# Mutations in a nanobody designed against a Kyanoviridae DUF7294 domain-containing protein

Target, a DUF7294 domain-containing protein from Kyanoviridae: MSTAQETVQGIVIDVCSKSFLLLSNQGSTKQVNCDTTEEFMNVLEVVTSNLEPDQIEYADIAIYEKTQH

Starting nanobody (VHH), numbered sequentially along the chain: DVQLVESGGGSVQAGGSLRLSCAASGRTSSILIMAWFRQAPGKEREFVVAIVLSNGSTSYADSVKGRFTISVDNAKDTVYLQMNSLKPEDTAVYYCAALAAGYRPKSLIIYWGLGTQVTVSS

Predicted starting complex, target first:
Amino acid sequence: MSTAQETVQGIVIDVCSKSFLLLSNQGSTKQVNCDTTEEFMNVLEVVTSNLEPDQIEYADIAIYEKTQH
Amino acid sequence: DVQLVESGGGSVQAGGSLRLSCAASGRTSSILIMAWFRQAPGKEREFVVAIVLSNGSTSYADSVKGRFTISVDNAKDTVYLQMNSLKPEDTAVYYCAALAAGYRPKSLIIYWGLGTQVTVSS
């Protein structure tokens, strides 16, 4: 059990709720919620600096672009 | 690889306190974020708190704010969770997690400990 590890396959970032949904190679999801913008930006820097751009999705931006023209 | 060993769990009456520890070993310099999750019987594992090791920034779940405090030692190999004003709904297995840089550029690995039981009786 000390070898329990998962590779992060992707992350869904929700700026409005300041949350991160980590998706693993084992099919599991892990959600992290931040209270303040500063907390959110600190986590954001870590995850975006350590993943390829195609592993990162922004949930609320896609919704706004679709509905606002 | 990173190994995580939790300790400090046990039984306590409501209103009481416990302090959990998570000792990391192995590739500890690769760890970017340390966190605690918990899992109650029949429920999904849920986020409790995280700390960004580079600057000490913390993020708490709403259900534990003001009652739980995460801290880390100077070597950044051990993280602590101080749990105050415990409630029966805090009863769960508490898991330490580490989000670490993987062995390839632009990759991340989540490591899990085996968990420590916390039981809060009314």
């Amino acid at each position: 059990m000390s070898t329990a590890q998962e590779t992060v396959q992707g992350i869904v970032i929700d700026v409005c709720s300041k949350s991160f949904l980590l998706l693993s190679n084992q099919g599991s999801t892990k959600q992290v919620n931040c209270d303040t913008t500063e907390e959110f930006m600190n986590v954001l820097e870590v995850v975006t600096s350590n993943l390829e751009p195609d592993q990162i999705e922004y949930a609320d931006i896609a919704i706004y672009e679709k509905t606002q023209h | 690889d990173v190994q995580l060993v939790e300790s400090g769990g046990g039984s306590v009456q409501a209103g009481g306190s416990l302090r959990l520890s998570c000792a990391a070993s192995g590739r500890t310099s690769s760890i970017l974020i340390m966190a605690w999750f918990r899992q109650a019987p029949g429920k999904e594992r849920e986020f409790v708190v995280a700390i960004v090791l580079s600057n000490g920034s913390t993020s708490y779940a709403d259900s534990v704010k003001g009652r739980f405090t995460i801290s880390v030692d100077n070597a950044k190999d051990t993280v602590y969770l101080q749990m105050n004003s415990l409630k029966p709904e805090d009863t769960a297995v508490y898991y330490c997690a580490a989000l670490a840089a993987g062995y390839r550029p632009k990759s991340l690995i989540i490591y899990w400990g085996l968990g420590t039981q916390v039981t809060v009786s009314s």

Binding was never measured, and all structures and outcomes here are computed predictions.

## Round 1: Ser57Arg + Tyr111Lys

In the starting binder, CDR2 Ser57 hydrogen-bonded to and lay against target Asn42, while CDR3 Tyr111 grazed target Gln5. The pair severely compromised predicted affinity and was dropped. No reliable complex emerged, and neither mutation could be blamed individually.

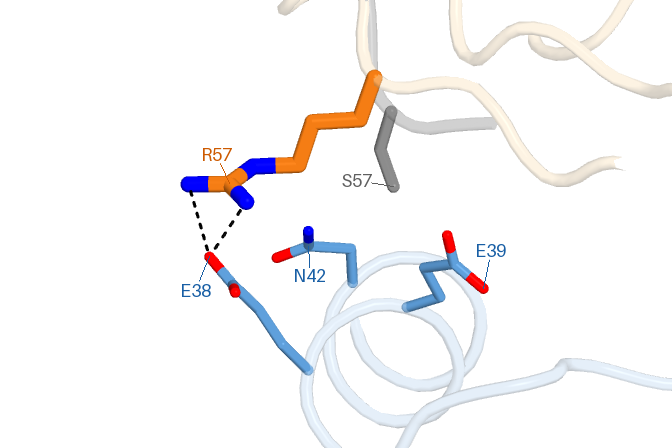
Ser57Arg near target Glu38, Glu39 and Asn42, with the old side chain gray, the new one orange and target residues blue. Here and below, any dashes link polar atoms that lie close in one sampled model; the text counts only contacts that most of the models share.

## Round 2: Val52Ile

Binder Val52, in CDR2, rested against Asn42 on a target helix. Isoleucine was predicted to leave the binder binding much less tightly and was not kept. Its placement was uncertain, and the contacts did not explain why one extra methylene cost so much.

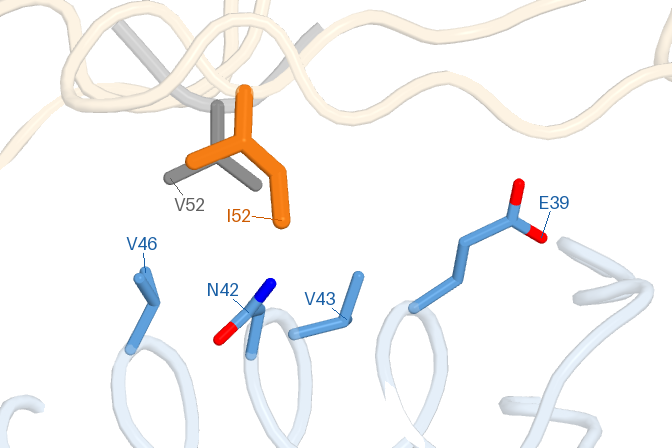
Val52Ile beside target Asn42, Val43 and Val46.

## Round 3: Leu32Tyr + Ser59Met

Binder Leu32 (CDR1) contacted target Val46, and binder Ser59 (CDR2) contacted target Cys34. In predicted binding, the variant was far inferior to the starting design, which was retained. No dependable binding mode was found; either larger side chain might have crowded the interface.

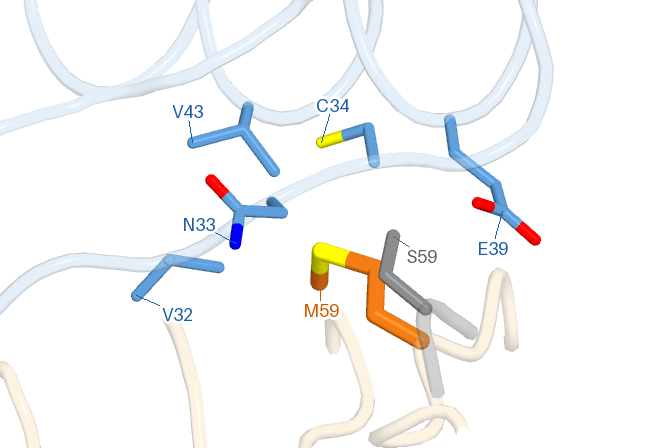
Ser59Met near target Cys34, Glu39 and Val43.

## Round 4: Ala101Leu + Ile109Glu

In the binder's CDR3, Ala101 brushed target Asn50 and Ile109 lay against target Gln5. Predicted affinity fell sharply, and both mutations were discarded. The model could not place the variant with confidence, leaving added bulk and added charge as possible causes.

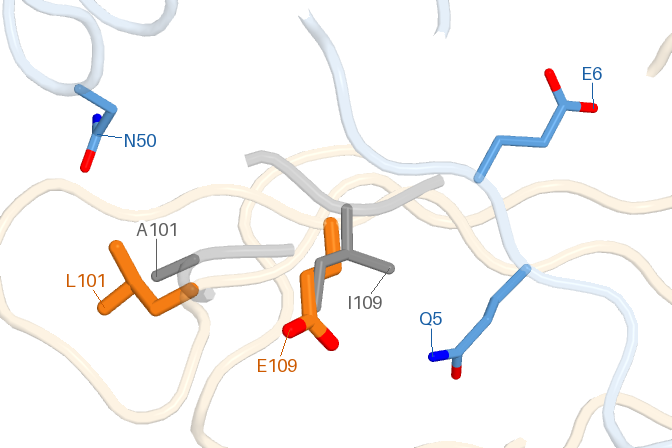
Ala101Leu + Ile109Glu overlaid on the earlier pose, with target Gln5, Glu6 and Asn50.

## Round 5: Val52Thr + Ile110Asn

Binder Val52 touched target Asn42, while binder Ile110 made a backbone hydrogen bond with target Glu6 and packed against target Val8. The pair was expected to loosen binding greatly and was rejected. No trustworthy complex resulted, perhaps because two nonpolar contact residues had become polar.

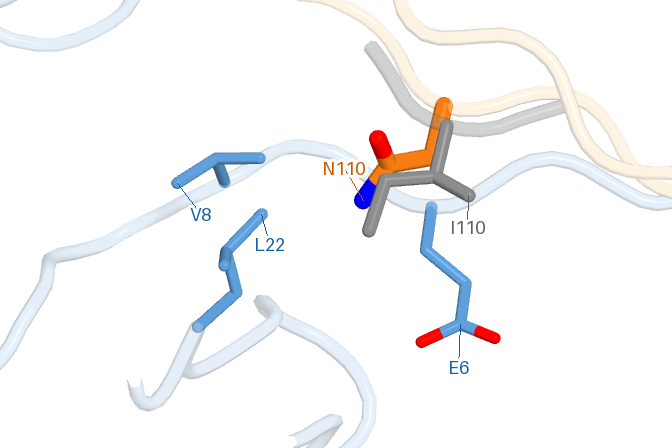
Ile110Asn overlaid on the earlier pose, with target Glu6, Val8 and Leu22.

## Round 6: Thr58Ala + Ser59Leu

In the binder's CDR2, Thr58 skimmed target Glu39 and Ser59 met target Cys34. The variant was superior in predicted binding and became the best design so far.

Ala58 remained peripheral, whereas Leu59 packed against Glu39 on the target helix in place of Cys34. Binder Trp112 gained packing with target Ala4 and Glu6, and binder Val52 eased away from target Asn42. Leucine may have covered the aliphatic part of Glu39, although neither mutation was tested alone.

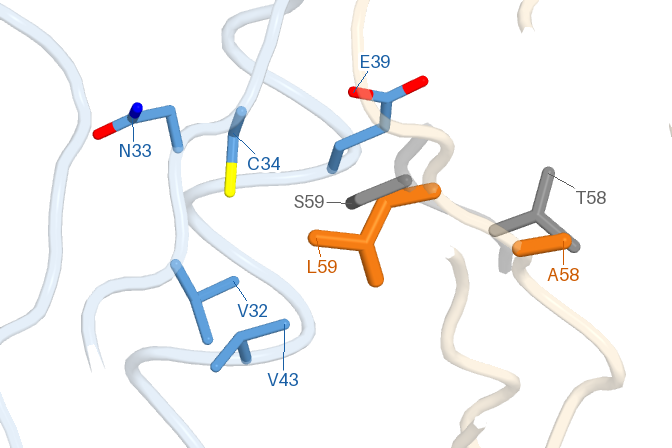
Thr58Ala + Ser59Leu near target Cys34, Glu39 and Val43.

## Round 7: Ile110Phe

Binder Ile110 paired its backbone with target Glu6 and its side chain with target Val8. Predicted affinity was lower than for the best design so far, so isoleucine stayed. Phe110 kept the backbone bond but packed against target Lys30 instead. Packing was also lost between binder Ile109 and target Gln5, and between binder Trp112 and target Glu6, suggesting that the ring unsettled its neighbors.

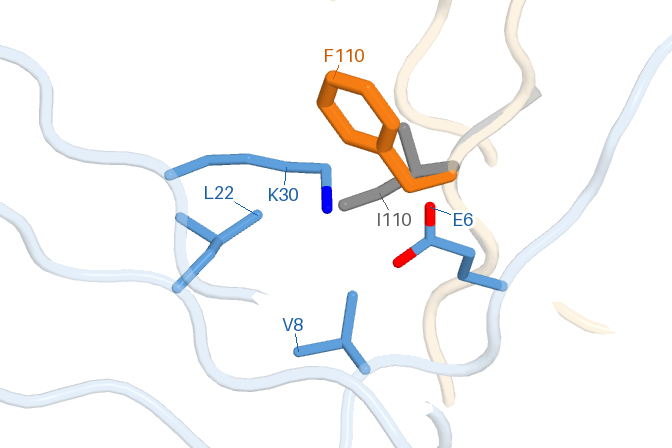
Ile110Phe among target Glu6, Val8, Leu22 and Lys30.

## Round 8: Leu59Glu

Binder Leu59 rested on target Glu39. Glutamate was predicted to make binding far weaker and was not adopted. The complex became uncertain, plausibly because a negative charge had replaced a nonpolar group beside an acidic target residue.

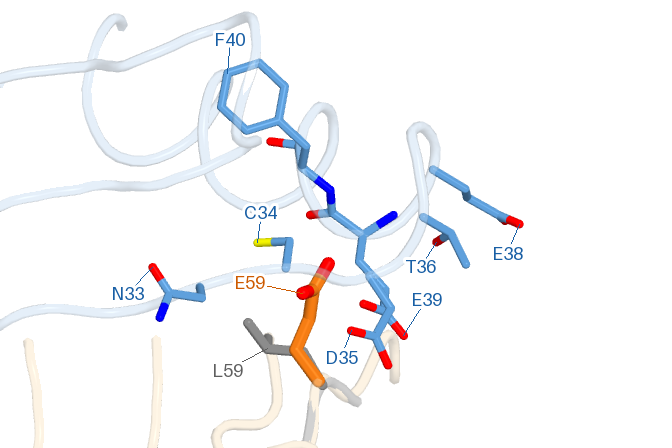
Leu59Glu overlaid on the earlier pose, near target Asp35, Glu38 and Glu39.

## Round 9: Leu59His + Leu108Met

Binder Leu59 contacted target Glu39. Binder Leu108, in CDR3, made a backbone hydrogen bond with target Val8 and nestled among target Val8, Asn50 and Leu51. Computed binding was far inferior to that of the best design so far, and both leucines stayed. No reliable arrangement was found, and the cost could have come from either site.

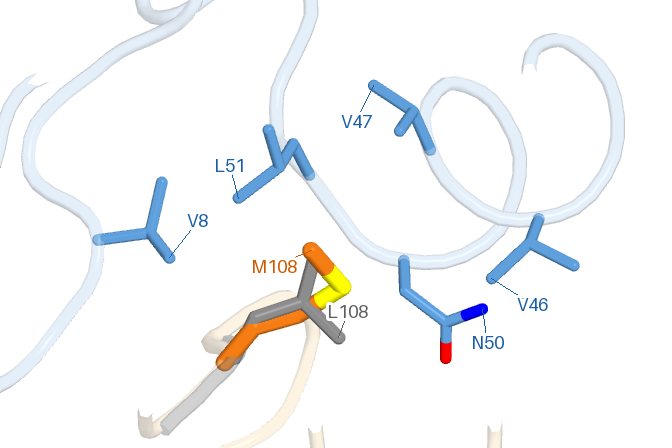
Leu108Met among target Val8, Asn50 and Leu51.

## Round 10: Asn55Pro + Lys106Asn

Binder Asn55 (CDR2) now only grazed target Asn42, while binder Lys106 (CDR3) lay along target Asn50, Leu51 and Glu52. Predicted affinity was heavily compromised, and the pair was dropped. The model settled on no clear complex. Proline may have distorted CDR2, or asparagine may have lacked lysine's reach and charge.

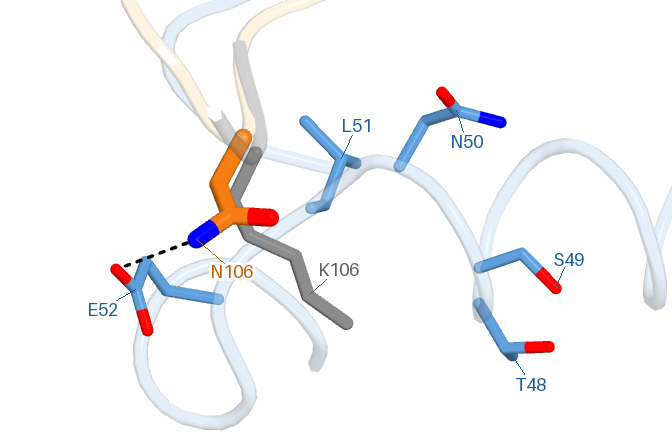
Lys106Asn beside target Asn50, Leu51 and Glu52.

## Round 11: Asn55Leu + Leu108Ile

Binder Asn55 lightly touched target Asn42, and binder Leu108 sat among target Val8, Asn50 and Leu51. The variant was expected to bind less tightly and was set aside.

Leu55 packed against Asn42, and Ile108 kept leucine's contacts while adding target Val47. However, binder Tyr111 lost its packing with target Gln5, and binder Trp112 lost its backbone bond and packing with target Ala4. Those losses may have outweighed the gains, though the contacts alone did not settle this.

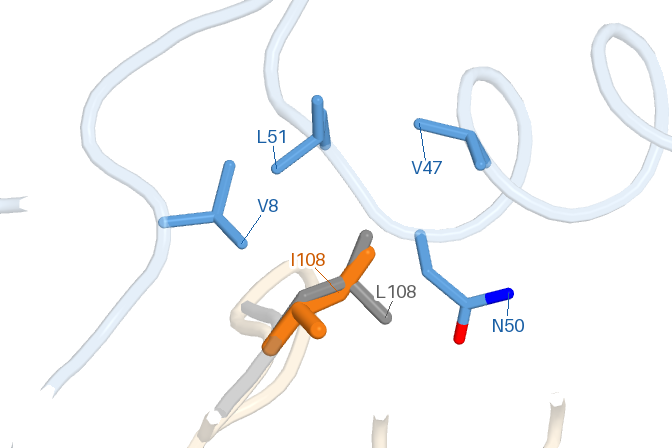
Leu108Ile among target Val8, Val47, Asn50 and Leu51.

## Round 12: Ile33Asp + Ile109Phe

Binder Ile33 (CDR1) packed against target Val46, and binder Ile109 against target Gln5. In modelled binding the variant fell far below the best design so far and was discarded. It could not be placed reliably. A carboxylate against valine was a plausible cause, but the aromatic ring could also have contributed.

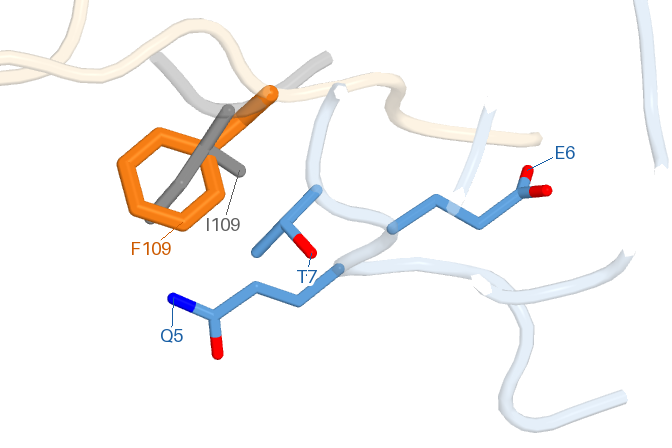
Ile109Phe beside target Gln5, Glu6 and Thr7.

## Round 13: Ser107Arg + Ile109Lys

In the binder's CDR3, Ser107 shared a backbone hydrogen bond with target Asn50, and Ile109 contacted target Gln5. Predicted affinity dropped steeply, so neither mutation was kept. No credible complex formed, possibly because two long cationic side chains beside binder Lys106 disturbed the loop.

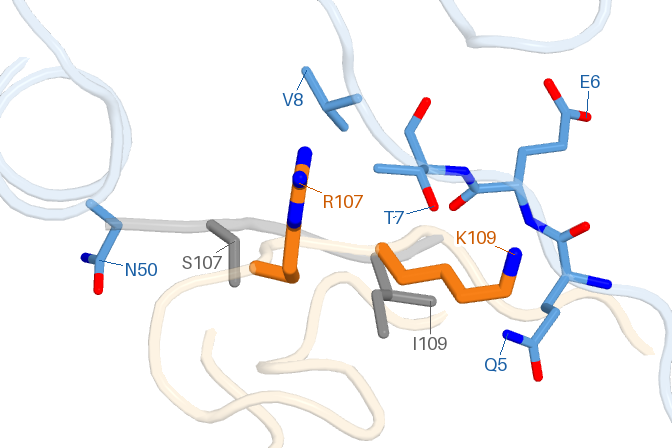
Ser107Arg + Ile109Lys overlaid on the earlier pose, with target Gln5, Val8 and Asn50.

## Round 14: Leu59Trp + Lys106His

Binder Leu59 met target Glu39, and binder Lys106 ran along target Asn50, Leu51 and Glu52. The pair was predicted to leave binding much looser and was rejected. The binding mode was unresolved; either rigid ring may have fitted less well than the aliphatic chain it replaced.

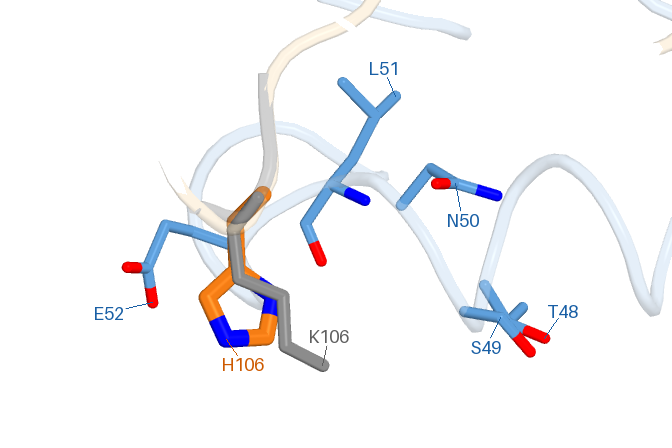
Lys106His near target Asn50, Leu51 and Glu52.

## Round 15: Leu108Phe

Binder Leu108 occupied the space between target Val8, Asn50 and Leu51. Phenylalanine made the binder far inferior in predicted binding, and leucine was retained. No dependable complex was obtained. Since both residues are hydrophobic, the site probably selected for size and shape.

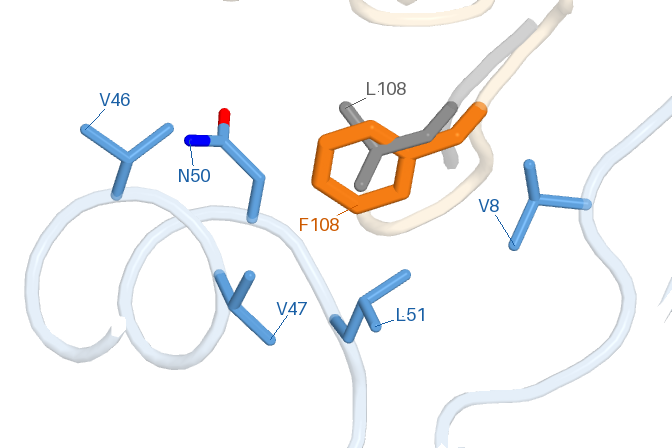
Leu108Phe among target Val8, Val46, Asn50 and Leu51.

## Round 16: Leu32Ser

Binder Leu32 leaned on Val46 of the target helix. Serine compromised predicted affinity and was not carried forward. It still contacted Val46, but presumably buried less nonpolar surface. Binder Lys106, Tyr111 and Trp112 also lost interactions with target Glu52, Gln5 and Ala4, respectively.

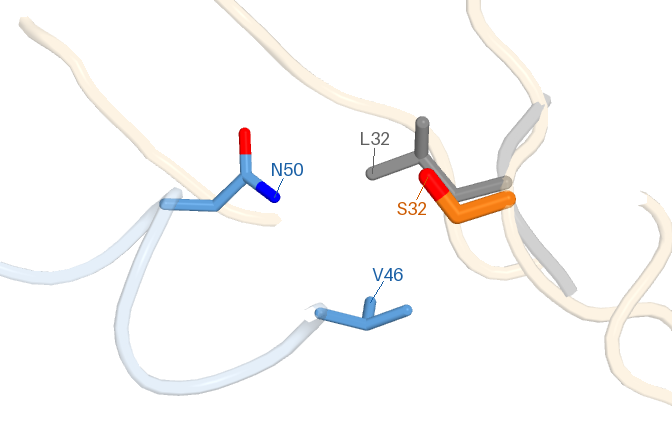
Leu32Ser beside target Val46 and Asn50.

## Round 17: Val52Ile

With Ala58 and Leu59 in place, binder Val52 only brushed target Asn42, Val43 and Val46. Isoleucine was predicted to tighten binding, and this variant became the best design so far.

Ile52 packed against Asn42 and Val43. Binder Ile110 gained packing with target Glu6, although binder Tyr111 and Trp112 lost contacts with target Gln5 and Ala4. The same mutation had been strongly disfavored in round 2, so the round 6 changes may have opened a gap that isoleucine could fill.

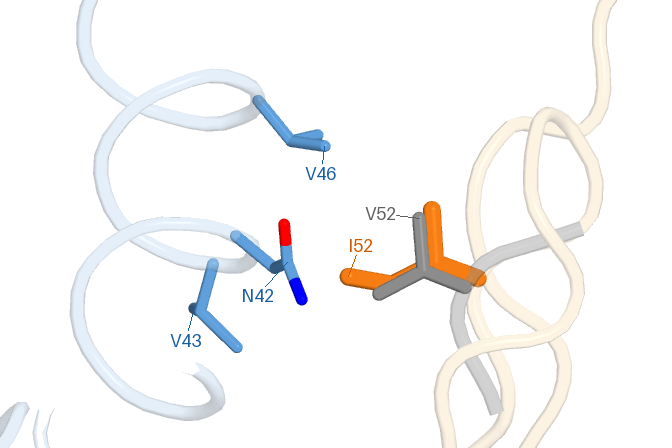
Val52Ile against target Asn42, Val43 and Val46.

## Round 18: Ile109Val

Binder Ile109 lay against Gln5 on a target strand. In predicted binding, valine left the binder about on par with the best design so far, which was retained. Val109 kept the Gln5 contact, suggesting that a smaller β-branched side chain sufficed.

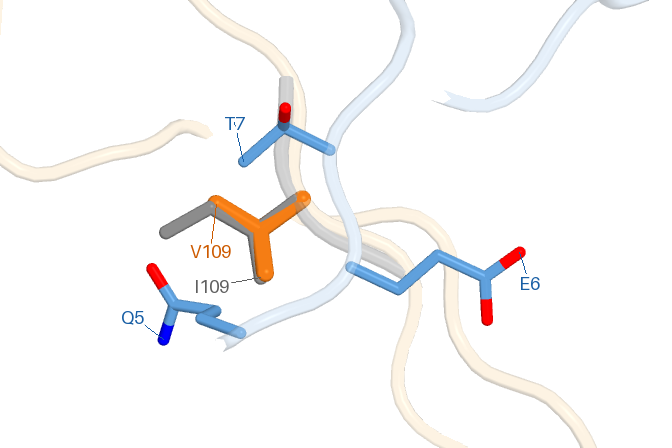
Ile109Val beside target Gln5, Glu6 and Thr7.

## Round 19: Ala101Arg + Ile110Leu

Binder Ala101 skimmed target Asn50, while binder Ile110 bonded to the backbone of target Glu6 and packed against target Glu6 and Val8. Predicted affinity improved, and both mutations were kept.

Arg101 remained marginal to the interface, and Leu110 retained only the backbone bond. Binder Tyr111 regained its packing with target Gln5, and binder Trp112 its backbone bond with target Ala4. Better pairing with this target strand may explain the gain, but neither mutation could be credited separately.

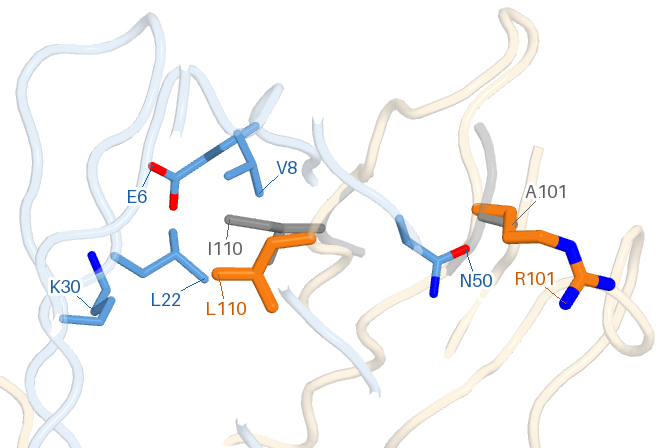
Ala101Arg + Ile110Leu near target Glu6, Val8, Lys30 and Asn50.

## Best design and the target's preferences

The best design overall carried Val52Ile + Thr58Ala + Ser59Leu + Ala101Arg + Ile110Leu. Its interface was modelled with confidence, and its predicted binding was far better than that of the starting nanobody.

Final sequence: DVQLVESGGGSVQAGGSLRLSCAASGRTSSILIMAWFRQAPGKEREFVVAIILSNGSALYADSVKGRFTISVDNAKDTVYLQMNSLKPEDTAVYYCAALARGYRPKSLILYWGLGTQVTVSS

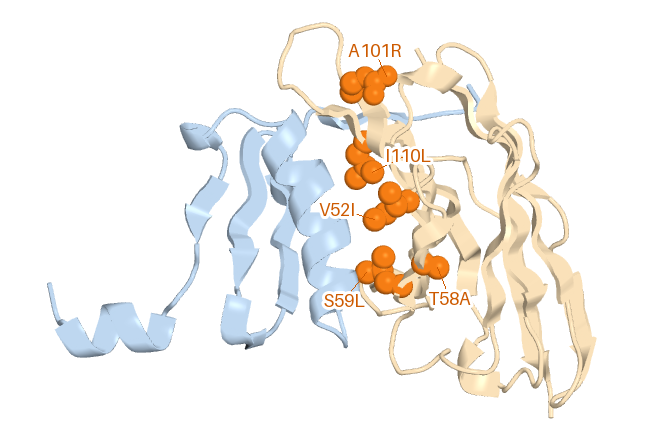
The final complex, with the target pale blue, the binder pale orange and side chains that differ from the start as orange spheres.

The predictions favored a binder that gripped both the target's N-terminal strand and its helix. CDR3 and the adjoining framework supplied backbone hydrogen bonds, from binder Ser107, Leu108, Leu110 and Trp112 to target Asn50, Val8, Glu6 and Ala4, respectively. This segment favored leucine at 108, isoleucine or valine at 109, and a branched aliphatic residue at 110.

The helix favored medium-sized nonpolar side chains: binder Leu32 and Ile33 against target Val46, Leu59 against target Glu39 and Val43, and Ile52 against target Asn42 and Val43, the last only once Ala58 and Leu59 were present. Binder Ser57 kept its hydrogen bond to target Asn42, and Lys106 lay along target Leu51 and Glu52. Framework Phe37 and Phe47 packed against target Lys30 and Val32, and Lys65 formed a salt bridge with target Asp35, but these three were never varied.

The clearest changes to avoid, each predicted to weaken binding on its own, were phenylalanine at binder position 108 or 110, glutamate at 59 and serine at 32.